Biochemist: What is the target, and where does the nanobody sit?

Structural biologist: It is a ketosteroid isomerase-like protein from Actinomycetes. The site spans helices, loops and a strand, mixing hydrophobic and charged side chains. Every structure and outcome here comes from computational prediction, with nothing measured at the bench.

Biochemist: The target's sequence is: MSTTTTSTALDVVSAYHAAWTSGDLDSAIALVADDVVVHAPGEDVIGKEAYREYLGGFLQIMTGHTPLAAFGDDQQAVLFYFPHTPVTQSAPASERFVVSDGKIKESHLVFDRLSYAPPEEAH

The starting nanobody is: QLQLVESGGGLVQAGGSMRLSCAASGTIVLYVVGWHRQAPGKQRELVAKILGKLISYDDSVKGRFTISRDNTKNTVYLQMNSLKVEDTAVYYCAAKHFPLGDREYWGQGTQVTVSS

The predicted pose of the binder on its target:
Amino acid sequence: MSTTTTSTALDVVSAYHAAWTSGDLDSAIALVADDVVVHAPGEDVIGKEAYREYLGGFLQIMTGHTPLAAFGDDQQAVLFYFPHTPVTQSAPASERFVVSDGKIKESHLVFDRLSYAPPEEAH
Amino acid sequence: QLQLVESGGGLVQAGGSMRLSCAASGTIVLYVVGWHRQAPGKQRELVAKILGKLISYDDSVKGRFTISRDNTKNTVYLQMNSLKVEDTAVYYCAAKHFPLGDREYWGQGTQVTVSS
Repeated sequence: MSTTTTSTALDVVSAYHAAWTSGDLDSAIALVADDVVVHAPGEDVIGKEAYREYLGGFLQIMTGHTPLAAFGDDQQAVLFYFPHTPVTQSAPASERFVVSDGKIKESHLVFDRLSYAPPEEAH
Repeated sequence: QLQLVESGGGLVQAGGSMRLSCAASGTIVLYVVGWHRQAPGKQRELVAKILGKLISYDDSVKGRFTISRDNTKNTVYLQMNSLKVEDTAVYYCAAKHFPLGDREYWGQGTQVTVSS
């Protein structure tokens, strides 16, 4: 007898995060809804194509990451981690995800903009 | 404030090649850098852009133009091959910070003239 486990939002988000942080953008985007909305600092990223471009850009500036925490329930998940970039390895990022029908439908990305600003524009 | 200076433009015969340079006053590692062009009477259009190894081109220049960067010199290049009269334009370098993205910096432009 086997027990079927239902994927939680955390399961979906964990698979998504592992895929894109390892460079497998295709697998990551497959877990994203066509009409996704990502609330990022600066401006929203709307739609799967725009999100793919946004992730691709972020992947180009990342040199690694340090995961810190992950929590979720049936509908939402939150990741907290330290992306490594040429400018910092100690600026935290957090993403809150809403998952519907096994796909990421909405997320809210938080990161400290001053940690990424050029020194002369950090004021 | 990031400053951009283009160079390398001039007059070239159709079928010829030319390399443009965009020198930045500071590091461009976290910038999407693009080449744009504006022909007389037309709107400015994106030709190519680069962030790290992520590169894209306008369809009209694919296979003929190559964008590249040298982070140690804070410089982005546009190698233009198989030039056509239609490539005649003022070429501008532009940079936009990623992931901040709230301001775009522009150079003064360099004229490229392709004669038949």

Numbering runs sequentially along each chain. What happens with the binder's Leu30 to Ser and Asp102 to Ile?

Structural biologist: Predicted affinity falls. Leu30, in CDR1, rests against the target's Ile61 and Val87, while Asp102, in CDR3, forms a salt bridge with target Arg113. The mutant cannot be placed confidently, and either loss could matter. The start remains the incumbent, our best design so far and the basis for each mutant until something beats it.

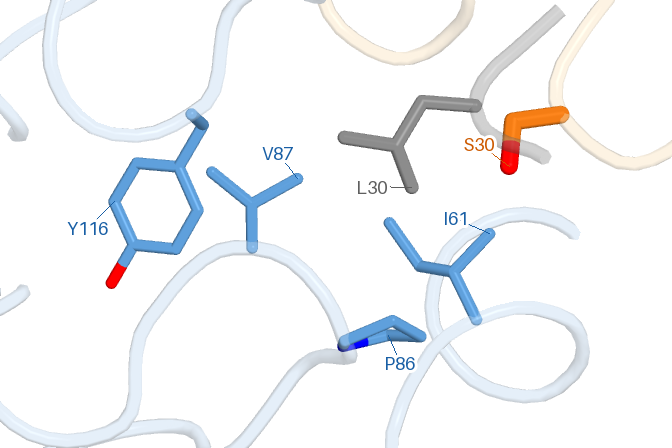
Leu30 to Ser, with the old side chain gray, the new one orange, and target Ile61, Pro86, Val87 and Tyr116 blue. Throughout, dashed lines are the polar contacts of just the one model drawn; the discussion ignores those that don't recur across predictions.

Biochemist: And Leu100 to Trp, in CDR3?

Structural biologist: Computed binding goes down. Leucine fits against the target's Arg113, Tyr116 and Ala117. Tryptophan may be too bulky there, though its placement is uncertain.

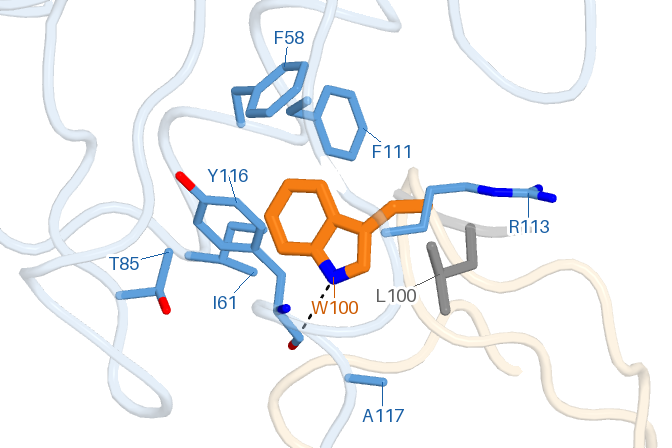
Leu100 to Trp, near target Phe111, Arg113, Tyr116 and Ala117.

Biochemist: What about His97 to Asn with Phe98 to Ile, also in CDR3?

Structural biologist: Predicted affinity rises, making this the incumbent. Asn97 keeps histidine's hydrogen bond to the target's Tyr116 backbone but sheds its packing against Tyr116 and Pro118. Ile98 retains target Gly57 and Ile61, losing Tyr54 and Phe58. Meanwhile, binder Leu30 reaches target Tyr116, and binder Pro99 reaches target Ile61. Smaller side chains may let the loops settle better, but neither substitution can take sole credit.

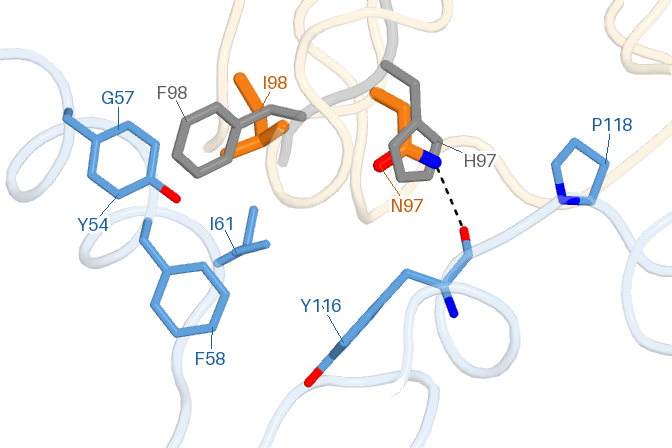
His97 to Asn and Phe98 to Ile, with target Gly57, Ile61 and Tyr116.

Biochemist: Leu100 to Glu, together with Tyr105 to His?

Structural biologist: Computed binding goes down sharply, leaving no reliable arrangement. Tyr105, in CDR3, only grazes target Pro118 and Glu121, so putting a charge in Leu100's packed position is the likelier cause, even with target Arg113 nearby.

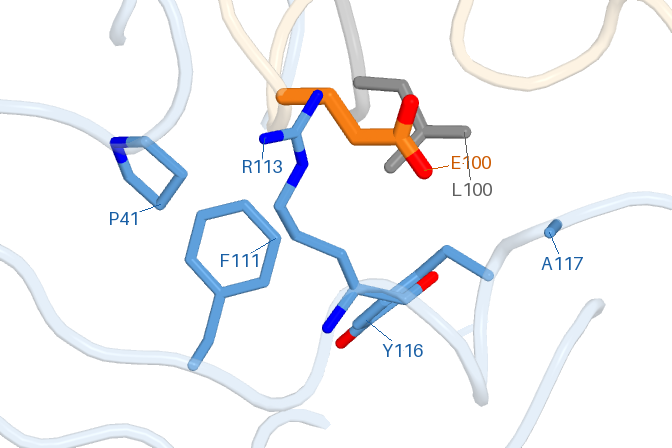
Leu100 to Glu, beside target Arg113, Tyr116 and Ala117.

Biochemist: How do Asn97 to Leu and Tyr105 to Phe fare?

Structural biologist: Predicted affinity falls steeply, and the geometry is uncertain. Both remove polar groups. Leucine's side chain cannot hydrogen-bond, which may cost the link to the target's Tyr116 backbone.

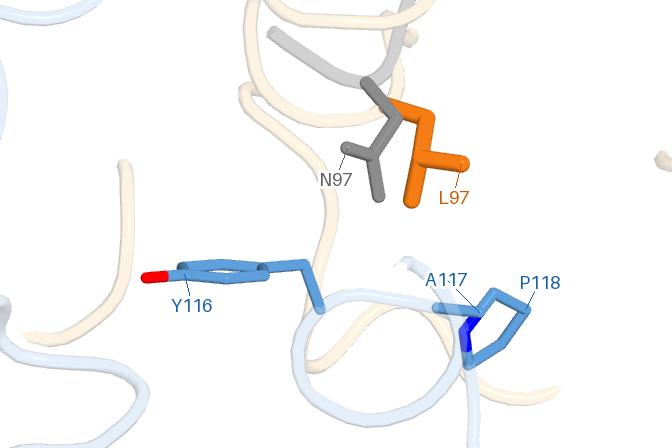
Asn97 to Leu, near target Tyr116, Ala117 and Pro118.

Biochemist: What does Gly101 to Arg do?

Structural biologist: Computed binding goes up, and this mutant becomes the incumbent. The CDR3 glycine has no steady partner, whereas arginine hydrogen-bonds to the target's Glu43 backbone and lies against its Tyr54. Binder Leu100 also gains target Phe111. The added reach apparently outweighs losing the salt bridge from binder Asp102 to target Arg113.

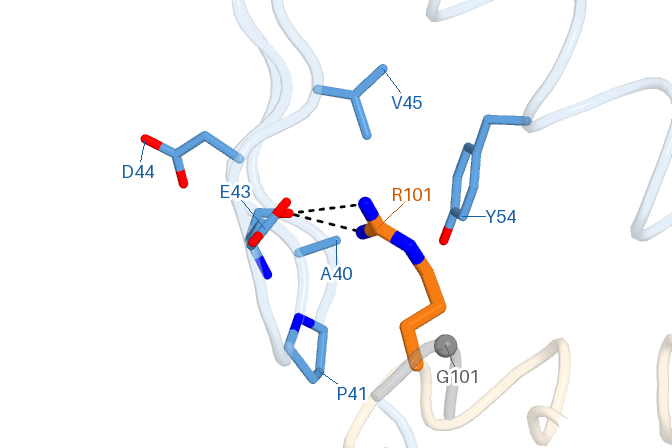
Gly101 to Arg, with target Pro41, Glu43 and Tyr54.

Biochemist: And Leu30 to Met with Pro99 to Tyr?

Structural biologist: There is a large fall in predicted affinity. Pro99 nestles among the target's Phe58, Ile61, Phe111 and Tyr116, where tyrosine may not fit. Methionine could also disturb Leu30's packing. Without a dependable model, the two cannot be separated.

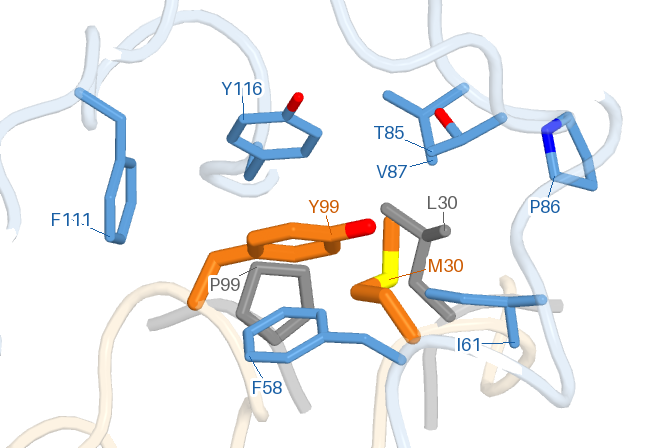
Leu30 to Met and Pro99 to Tyr, among target Phe58, Ile61, Val87 and Tyr116.

Biochemist: Asn97 to Pro, plus Arg101 to Ser?

Structural biologist: Computed binding goes far down, with no trustworthy placement. The hydrogen bonds to the target's backbone at Tyr116 and Glu43 are both plausibly lost, since proline has no donor and serine is short.

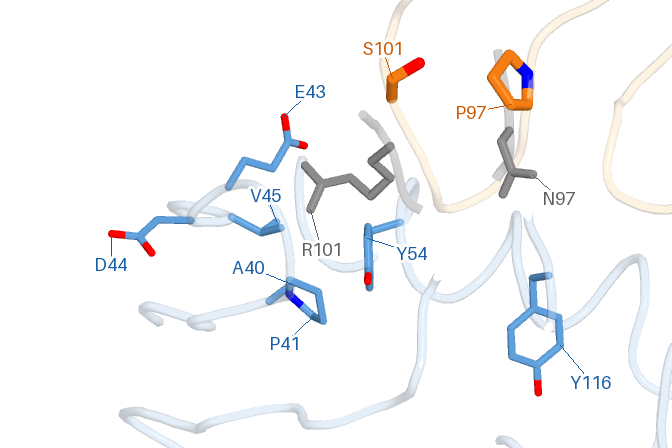
Asn97 to Pro and Arg101 to Ser, with target Glu43, Tyr54 and Tyr116.

Biochemist: What about Pro99 to Gly alone?

Structural biologist: Predicted affinity falls a long way, and the complex is poorly defined. Glycine offers no side chain to the target's aromatic cluster that proline touches, and it probably loosens the loop too.

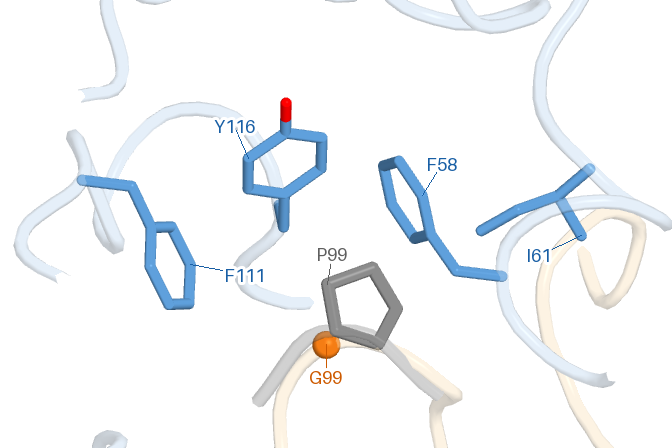
Pro99 to Gly, overlaid on the incumbent's pose, with target Phe58, Ile61, Phe111 and Tyr116.

Biochemist: Leu30 to Asp with Asp102 to Arg?

Structural biologist: Computed binding goes down heavily. Of leucine's target partners, Ile61, Val87 and Tyr116, Asp30 keeps only Val87. Asp102 merely brushes target Arg113, while Arg102 brings a like charge close to it, despite pairing with target Glu121. Binder Pro99 and Leu100 also lose target Phe111 and Ala117, respectively. Poorer packing and repulsion may both contribute.

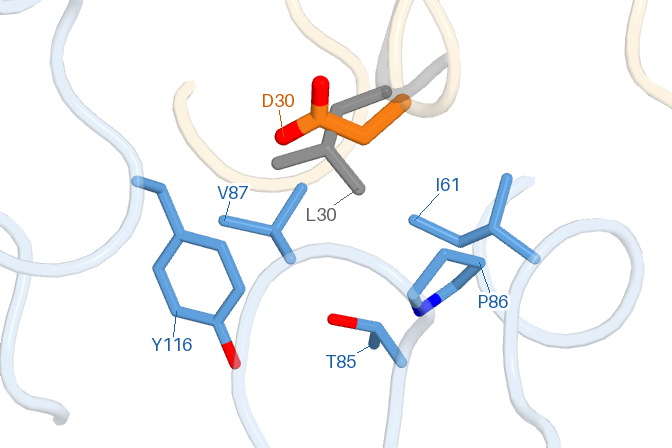
Leu30 to Asp, near target Ile61, Val87 and Tyr116.

Biochemist: How about Leu100 to Tyr and Arg101 to Ile?

Structural biologist: Predicted affinity falls greatly, and the new contacts cannot be trusted. Tyrosine may crowd leucine's spot by target Arg113, and isoleucine cannot reproduce arginine's hydrogen bond to target Glu43.

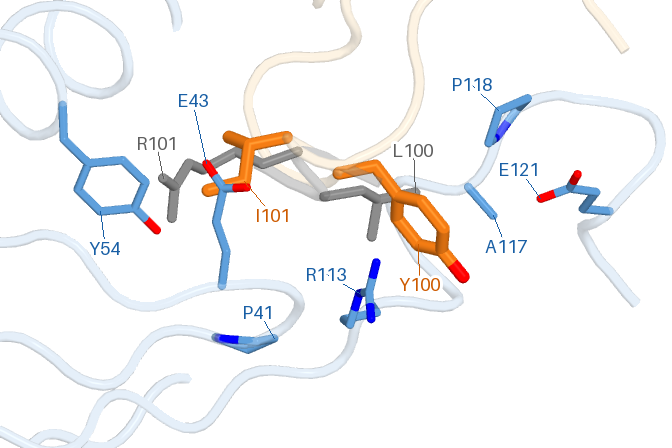
Leu100 to Tyr and Arg101 to Ile, with target Glu43, Tyr54, Arg113 and Ala117.

Biochemist: And Ile98 to Phe with Pro99 to Val?

Structural biologist: Predicted affinity rises, giving a new incumbent. Ile98 by now touches only target Ile61, whereas the restored phenylalanine meets the target's Tyr54, Gly57 and Phe58. Val99 keeps target Phe111 and Tyr116 but releases Phe58 and Ile61. The pair may share this hydrophobic surface better. Since Phe98 to Ile also features in an improved mutant, the preference at 98 may depend on its neighbours.

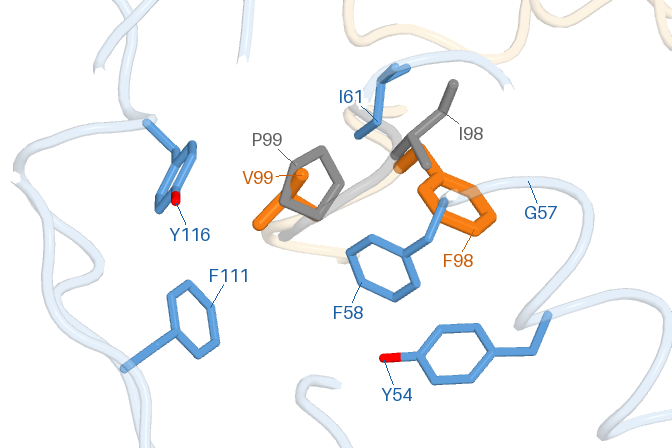
Ile98 to Phe and Pro99 to Val, among target Tyr54, Phe58, Phe111 and Tyr116.

Biochemist: What of Leu51 to Asp, in CDR2?

Structural biologist: Computed binding goes down steeply, and no convincing complex emerges. Leucine covers the target's helix at Gly57, Gln60 and Ile61, where burying a carboxylate is probably costly.

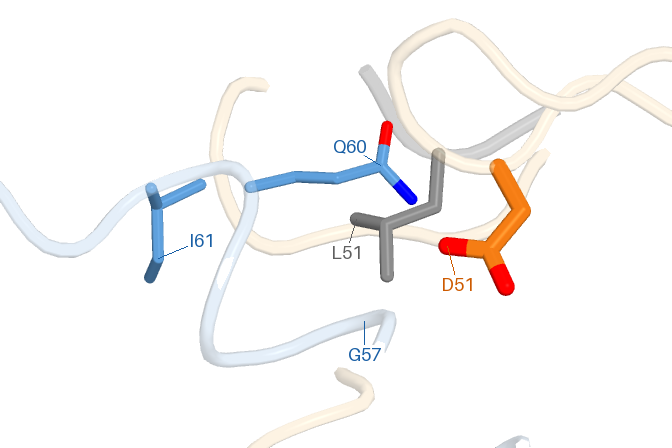
Leu51 to Asp, beside target Gly57, Gln60 and Ile61.

Biochemist: Tyr31 to Ile, in CDR1?

Structural biologist: Predicted affinity falls sharply. Tyrosine only skims target Pro118, and isoleucine makes no consistent contact. The contacts don't explain so large an effect.

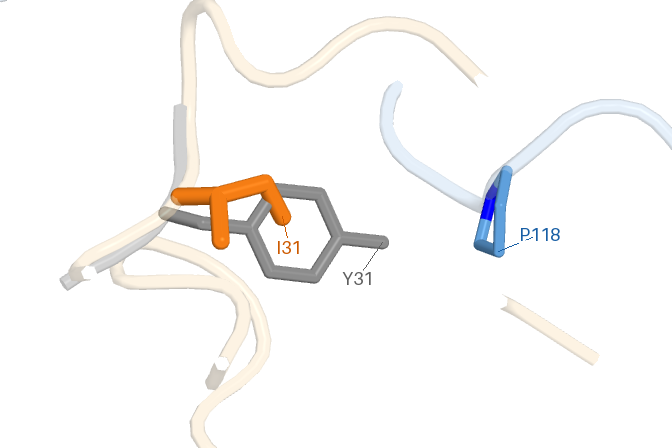
Tyr31 to Ile, with target Pro118.

Biochemist: What about Val29 to Phe with Gly52 to Arg?

Structural biologist: Computed binding goes down. In CDR1, Phe29 keeps valine's contact with target Pro86 and adds Ile61. In CDR2, Gly52 hardly reaches target Gln60, while Arg52 hydrogen-bonds to its backbone and leans on it and target Ile61. These added contacts leave the decline unexplained.

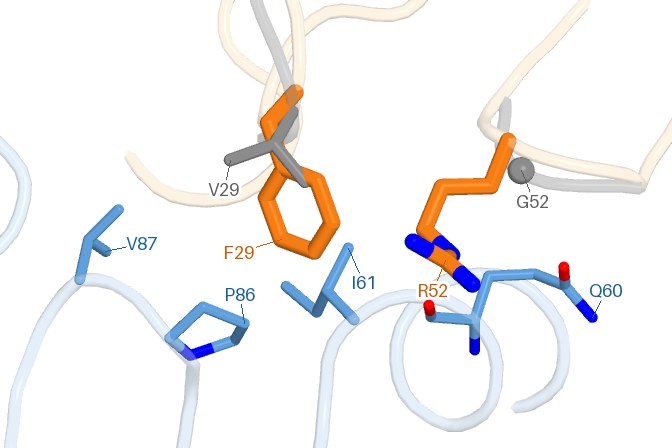
Val29 to Phe and Gly52 to Arg, near target Gln60, Ile61 and Pro86.

Biochemist: And Leu30 to Gln?

Structural biologist: Predicted affinity falls. Glutamine keeps the target's Ile61, Val87 and Tyr116 as partners and adds a hydrogen bond to its Thr85. That bond may not repay the cost of pulling an amide out of water into hydrophobic surroundings.

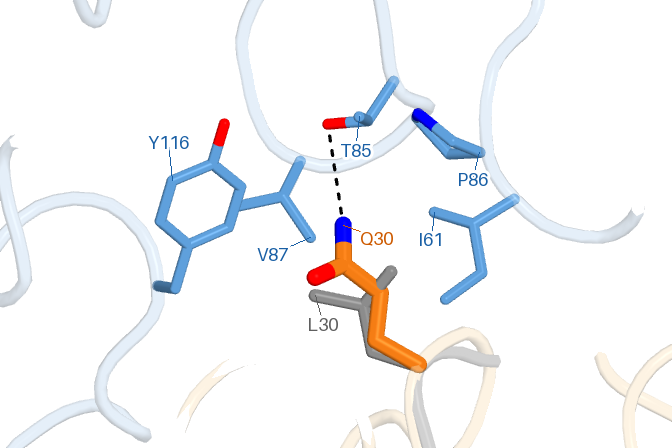
Leu30 to Gln, with target Ile61, Thr85, Val87 and Tyr116.

Biochemist: Which design ranks best overall?

Structural biologist: The one carrying His97 to Asn, Pro99 to Val and Gly101 to Arg. Its predicted affinity is far above the start's, though the modelled interface is only moderately confident. Its sequence is: QLQLVESGGGLVQAGGSMRLSCAASGTIVLYVVGWHRQAPGKQRELVAKILGKLISYDDSVKGRFTISRDNTKNTVYLQMNSLKVEDTAVYYCAAKNFVLRDREYWGQGTQVTVSS

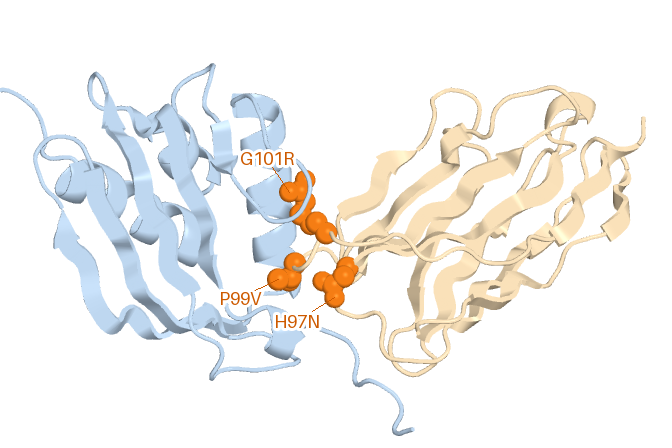
The whole final complex, with the target pale blue, the binder pale orange and side chains differing from the start as orange spheres.

Biochemist: So what does this target want from a binder?

Structural biologist: The predictions favor a hydrophobic centre edged by hydrogen bonds to the target's backbone. In CDR3, that means Phe98 against target Tyr54 and Phe58, paired with compact Val99 and aliphatic Leu100 against target Phe111 and Tyr116. Flanking them, a small polar Asn97 bonds to target Tyr116, and a long donor, Arg101, reaches target Pro41 and Glu43. Binder leucines 30 and 51 cover the patch around target Ile61. The binder's Val29, Lys53 and Leu54 add contacts, though none is varied alone.

The predictions disfavor polar replacements for leucines 30 and 51, glycine at 99 and large aromatics at 100. Paired substitutions also caution against tyrosine at 99, a negative charge at 100, and removing the donors at 97 and 101. Extra contacts alone do not guarantee that computed binding goes up.